Scientist: The target is a metal-binding protein-like protein from Clostridia.

Target sequence: MFKEQLIEAFKEIGFDEYREIKATDIIFSQDVFNQCAKNTCGNFNKNHGCPPRAGSEDERKARVLKYKNAFILSKIASIKSRKEMTDSMELILNINNNLRKTFEDEDVCIMGSGPCSVCKNCMALEDKPCSFPVKTQYSMEGSGIDVVRMSMNQKMTYNAGRGKVGFFTLALYNDEIVRQHQHLV

Starting minibinder: PDFVHIGFDLDLRPVVAEYDEDEDGEVELVREEVTEDPSITLADVIDRFGDDYEVIPINGHYFLIRKN

Structure prediction before any mutation:
Amino acid sequence: MFKEQLIEAFKEIGFDEYREIKATDIIFSQDVFNQCAKNTCGNFNKNHGCPPRAGSEDERKARVLKYKNAFILSKIASIKSRKEMTDSMELILNINNNLRKTFEDEDVCIMGSGPCSVCKNCMALEDKPCSFPVKTQYSMEGSGIDVVRMSMNQKMTYNAGRGKVGFFTLALYNDEIVRQHQHLV
Amino acid sequence: PDFVHIGFDLDLRPVVAEYDEDEDGEVELVREEVTEDPSITLADVIDRFGDDYEVIPINGHYFLIRKN
Repeated sequence: MFKEQLIEAFKEIGFDEYREIKATDIIFSQDVFNQCAKNTCGNFNKNHGCPPRAGSEDERKARVLKYKNAFILSKIASIKSRKEMTDSMELILNINNNLRKTFEDEDVCIMGSGPCSVCKNCMALEDKPCSFPVKTQYSMEGSGIDVVRMSMNQKMTYNAGRGKVGFFTLALYNDEIVRQHQHLV
Repeated sequence: PDFVHIGFDLDLRPVVAEYDEDEDGEVELVREEVTEDPSITLADVIDRFGDDYEVIPINGHYFLIRKN
């Protein structure tokens, strides 16, 4: 089954927890949209994955809701120092990108935080269309997704103690592939 | 504070953890406050720190790092 392939990849890449949910379990929050719109991170309008270029709030929600199934994933990592926090941010970006590469030929959408990282310099900085529109990365925060509430509803580890926390990722997909059918191709 | 982590408790109340950084880059928790008033939003909590901080949302957390 395609779901089993996803779970195997989560374990191989090094995610610590996963929870299967349905698209109807995804929680959108106007507070999350509003915080993103403040541009306190500085990425607003600077890449094709962030607002306004990522579309209206309704268009951003619709992009998520075209998927029927999801996993919430966690990576438990350290915030005990500025260096460890920076290393943890880089780690979560790298494992999310490994997951994206593993399923690059499948319709799987991996959402984390932060701007689209496909290009070193996004064409949005030149006010030009995205060179790789199929690969554009959209954030959970820019999509209005309340991943904290979702993770707590699923009893995932938010605070792990000893200066460690769970960092959450959303993996969206639609179809399952029967394992036997996959082997025949 | 040198470093602020804004997270959430099991009731989804914002929890503000303020840290000082030592000379080795390790952080020490110096204040932790749960936001009890339900009318106070995440945006309100973040705004209390003003423009002196870069606000980094990352995968279910908000980190505020002092600008130098």

Every structure and binding effect we discuss is computed, not measured.

What does the binder's double swap L12D+H61M do?

Colleague: It is predicted to weaken binding. Binder L12, on strand 2, lies against target V148 and R149. Binder H61, on strand 5, touches target Y158, V165 and F167 and hydrogen-bonds to Y158 and the G166 backbone. The variant has no reliable modelled placement, so neither swap can be singled out.

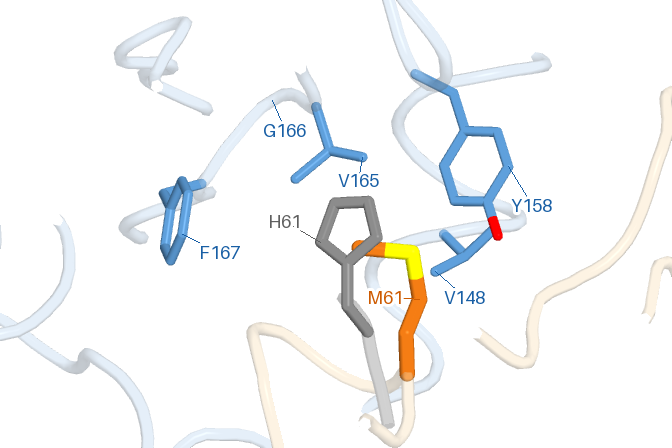
Binder swap H61M, old side chain gray and new orange, with target Y158, V165, G166 and F167 in blue. Throughout, dashed lines are the polar contacts of just the one model drawn; a bond that most other predictions lack is treated as absent in the text.

Scientist: What about G7I, on strand 1 of the starting design?

Colleague: Predicted binding is far weaker. The glycine only grazes target Y158. A branched side chain may not fit there, but the variant's position is too uncertain to tell.

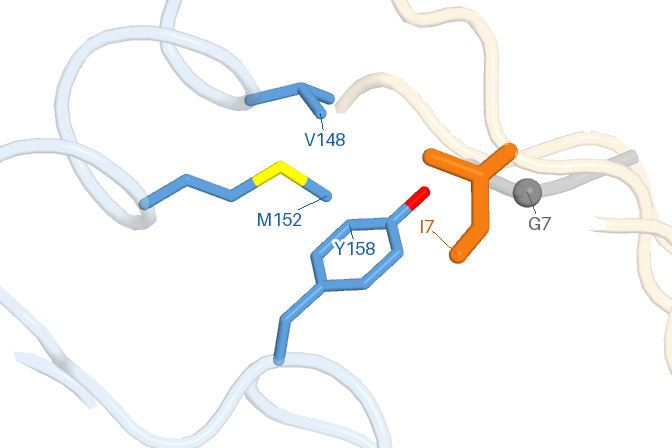
Binder swap G7I with target V148, M152 and Y158.

Scientist: And E21R+F63R, on strands 2 and 5?

Colleague: That ranks far lower. Binder E21 forms a salt bridge with target R82, while binder F63 rests on target I79, M85 and F167. No dependable arrangement emerges, but the arginines plausibly put like charges together and push a charge into a hydrophobic patch.

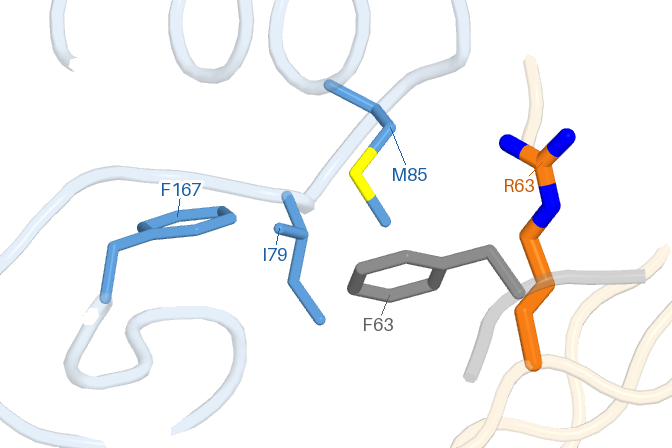
Binder swap F63R with target I79, M85 and F167.

Scientist: How does L10E+V27L fare?

Colleague: It is predicted to bind more tightly and becomes the best design so far. Binder loop position 10 skims target M152 either way. On strand 3, L27 keeps valine's contacts with target K80 and S81 and adds a backbone hydrogen bond to K80. Backbone bonds also appear from binder G25 to target R82 and from binder F8 to target N159. Better backbone pairing may explain the pair's gain.

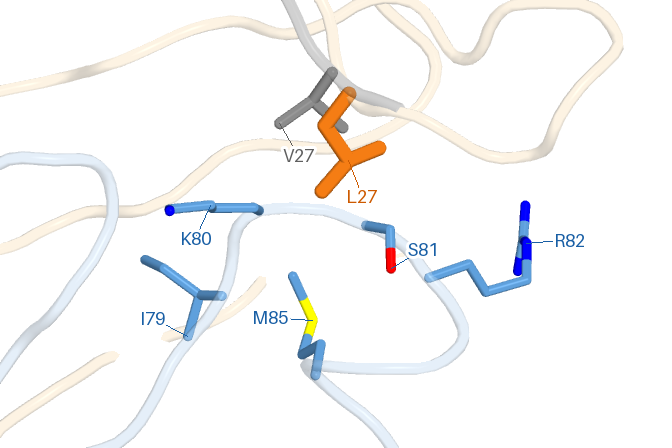
Binder swap V27L with target K80, S81 and R82.

Scientist: Building on that, what does V55L do on strand 4?

Colleague: Predicted binding is about the same, so valine stays. Both side chains touch target T40, and the extra carbon seems to add little.

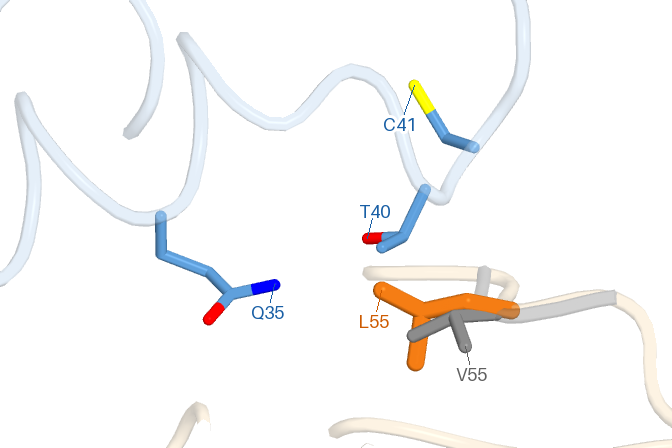
Binder swap V55L with target Q35, T40 and C41.

Scientist: What happens with F3L+L12G?

Colleague: The ranking is essentially unchanged, and neither swap is kept. On strand 1, leucine meets target M85 as phenylalanine does. Glycine gives up binder L12's packing against target V148, R149 and M152, which suggests those contacts are dispensable here.

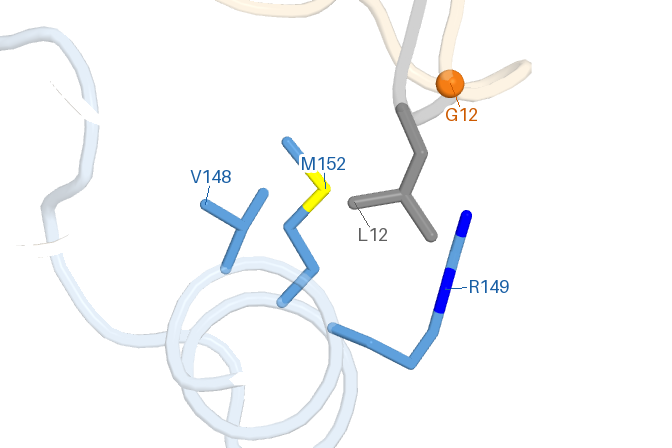
Binder swap L12G with target V148, R149 and M152.

Scientist: And I58L+H61R?

Colleague: It ranks about level with the best design so far, which stands. On strand 4, either residue at 58 touches target M89 and F167. Arginine loses histidine's contacts with target G166 and F167 but hydrogen-bonds to target N159 and the Y158 backbone, perhaps an even trade.

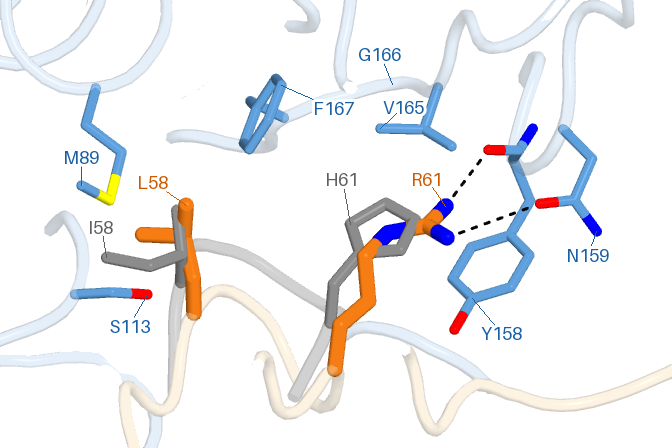
Binder swaps I58L+H61R with target M89, Y158, N159 and F167.

Scientist: In helix 1, what comes of A43E+I46N?

Colleague: The pair is predicted to strengthen binding and is carried forward. Alanine hardly reaches target Q35 and K38, whereas glutamate forms a salt bridge with K38, although binder D47 loses its own. Position 46 goes from brushing target Q35 to no lasting contact. Elsewhere, binder N59 gains hydrogen bonds to target E141. A better-placed charge may help, but neither swap is tested alone.

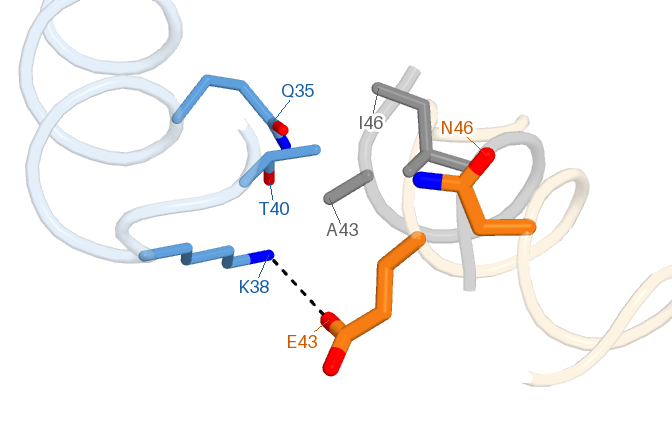
Binder swaps A43E+I46N with target Q35, K38 and T40.

Scientist: How about E21K+I56A?

Colleague: That design is predicted to bind far more weakly. Lysine loses the salt bridge to target R82 and finds no stable partner. On strand 4, alanine still touches target M89, with less hydrophobic surface than isoleucine. Both steps that make position 21 positive fare badly, suggesting the acid matters, though each includes another swap.

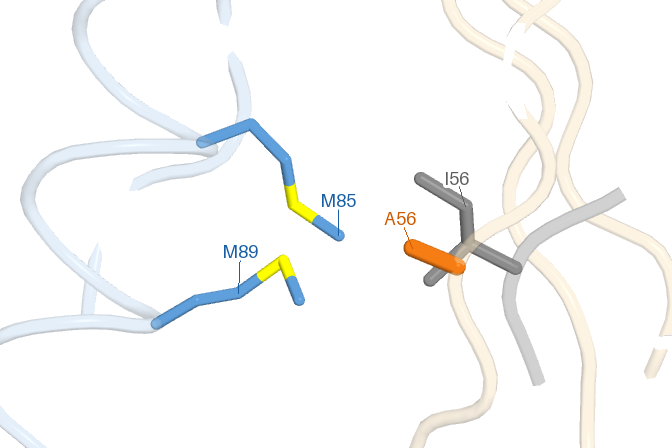
Binder swap I56A with target M85 and M89.

Scientist: What does F8Q+L27Y give?

Colleague: Weaker predicted binding. Binder F8, on strand 1, lies against target V148 and Y158, its backbone bonded to N159, while glutamine makes only glancing contact. Tyrosine keeps leucine's contacts and adds packing and a hydrogen bond with target R82. Losing the ring at 8 therefore seems the likelier cost.

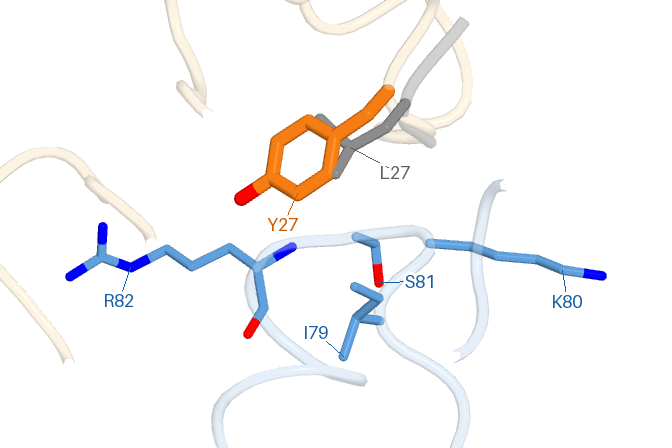
Binder swap L27Y with target K80, S81 and R82.

Scientist: And I58F alone?

Colleague: Predicted binding is stronger, making this the best design so far. Phenylalanine retains target M89 and F167 and also reaches I92 and S113. Next door, binder N59 gains hydrogen bonds to target S113 while losing one to E141. The ring probably fills this largely hydrophobic site more fully than isoleucine or leucine.

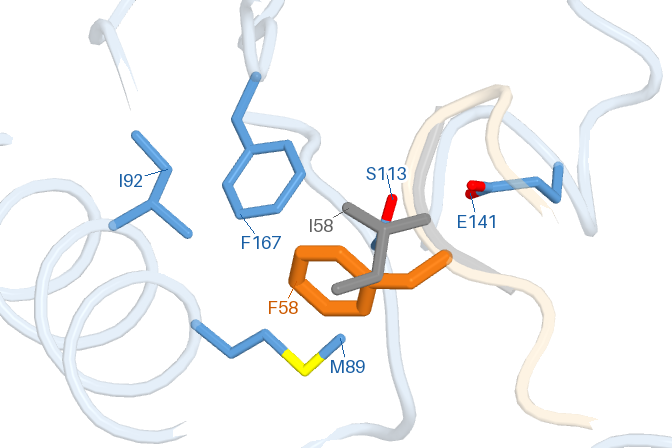
Binder swap I58F with target M89, I92, S113 and F167.

Scientist: What is the effect of D9N+E43D?

Colleague: It ranks higher, and both swaps stay. Position 9, on strand 1, remains at the fringe of target M152 and N159. Binder E43 by now scarcely meets target K38, whereas the shorter aspartate sits against it and forms a salt bridge. Binder L42 also gains contact with target Q35, and binder N46 hydrogen-bonds to target T40. The helix may sit better, though removing the charge at 9 could contribute.

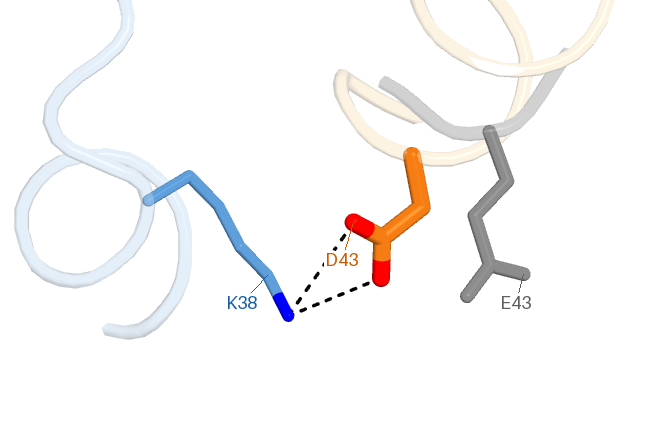
Binder swap E43D with target K38.

Scientist: What about P57D, on strand 4?

Colleague: It is predicted to weaken binding. Both residues touch target T40, but binder L42 and D43 lose packing against target Q35 and K38 respectively, and binder F8 loses its bond to target N159. Proline's rigidity may support the surrounding fit.

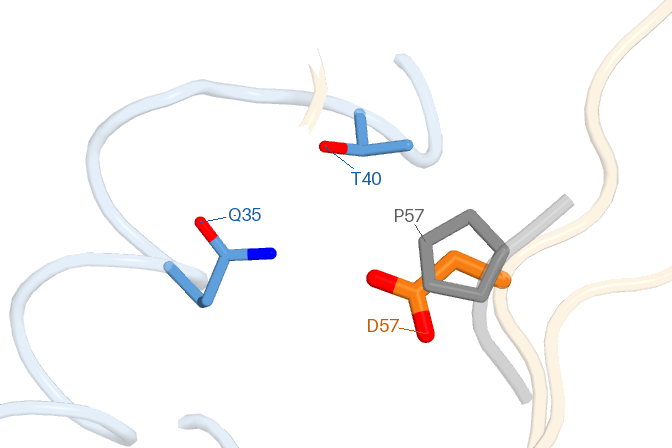
Binder swap P57D with target Q35 and T40.

Scientist: And P57S+N59L?

Colleague: That step ranks far lower. Serine loses proline's contact with target T40, and binder N46 loses its bond there too. In the loop, leucine adds packing against target I92, G112 and S113 and makes backbone bonds, but cannot supply asparagine's side-chain hydrogen bonds to target S113 and the F168 backbone. Either loss could matter.

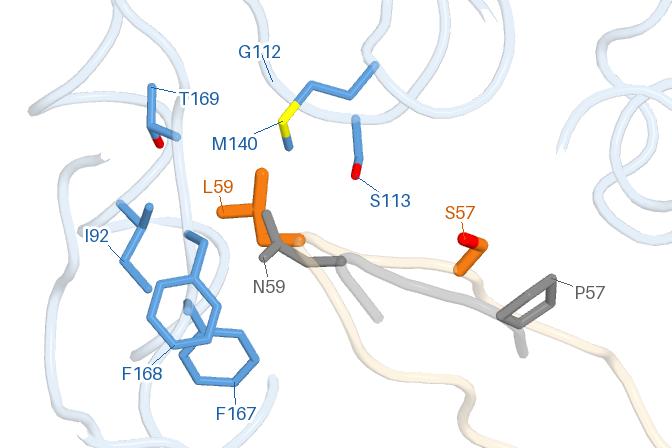
Binder swaps P57S+N59L with target I92, G112, S113, F167 and F168.

Scientist: How does T41H do, in the loop before helix 1?

Colleague: The variant is predicted to bind more weakly. Threonine rests against target D31, while histidine only brushes D31 and Q35. The compact side chain may fit better.

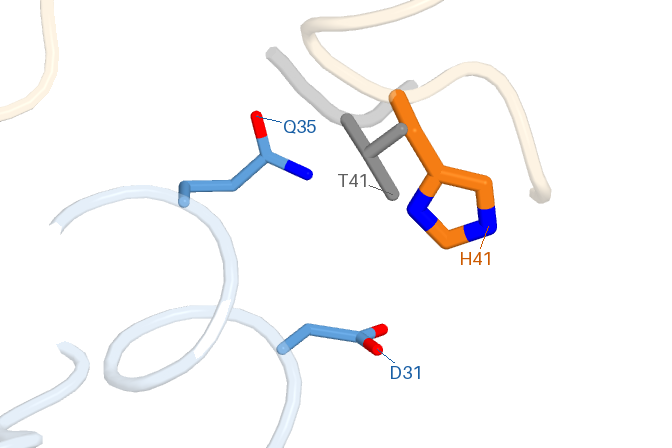
Binder swap T41H with target D31 and Q35.

Scientist: Which design is best overall?

Colleague: The one carrying D9N+L10E+V27L+A43D+I46N+I58F. It is predicted to bind far more tightly than the start, with a confidently modelled interface.

Its sequence: PDFVHIGFNEDLRPVVAEYDEDEDGELELVREEVTEDPSITLDDVNDRFGDDYEVIPFNGHYFLIRKN

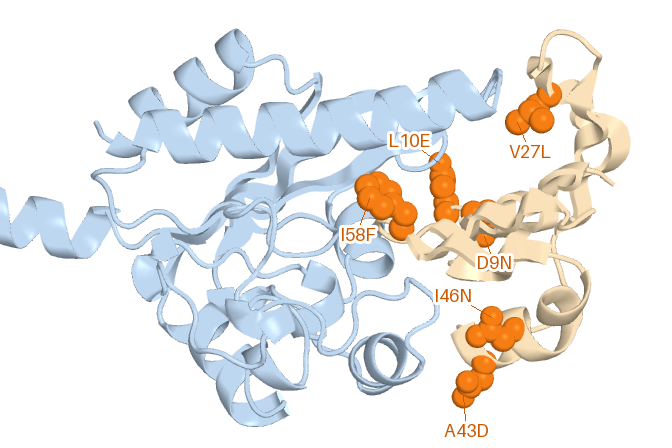
The final complex, target pale blue and binder pale orange, with side chains that differ from the start as orange spheres.

Scientist: So what does this target want from a binder?

Colleague: The predictions favor aromatic rings on its hydrophobic surfaces: binder F58 and F63 over target I79, M85, M89, I92 and F167, and binder F8 against target V148 and Y158. They favor acids at binder 21 and 43, facing target R82 and K38. Binder N59 and H61 supply side-chain hydrogen bonds, L27 pairs its backbone with target K80, and binder P57 and T41 rank above the alternatives tried.

Binder positions 3, 12, 55 and 61 tolerate some swaps. The predictions argue against bulk at 7, aspartate at 57 and histidine at 41. Less certainly, because those swaps come in pairs, they disfavor positive charge at 21 or 63, a smaller residue at 56, and losing the ring at 8 or the amide at 59.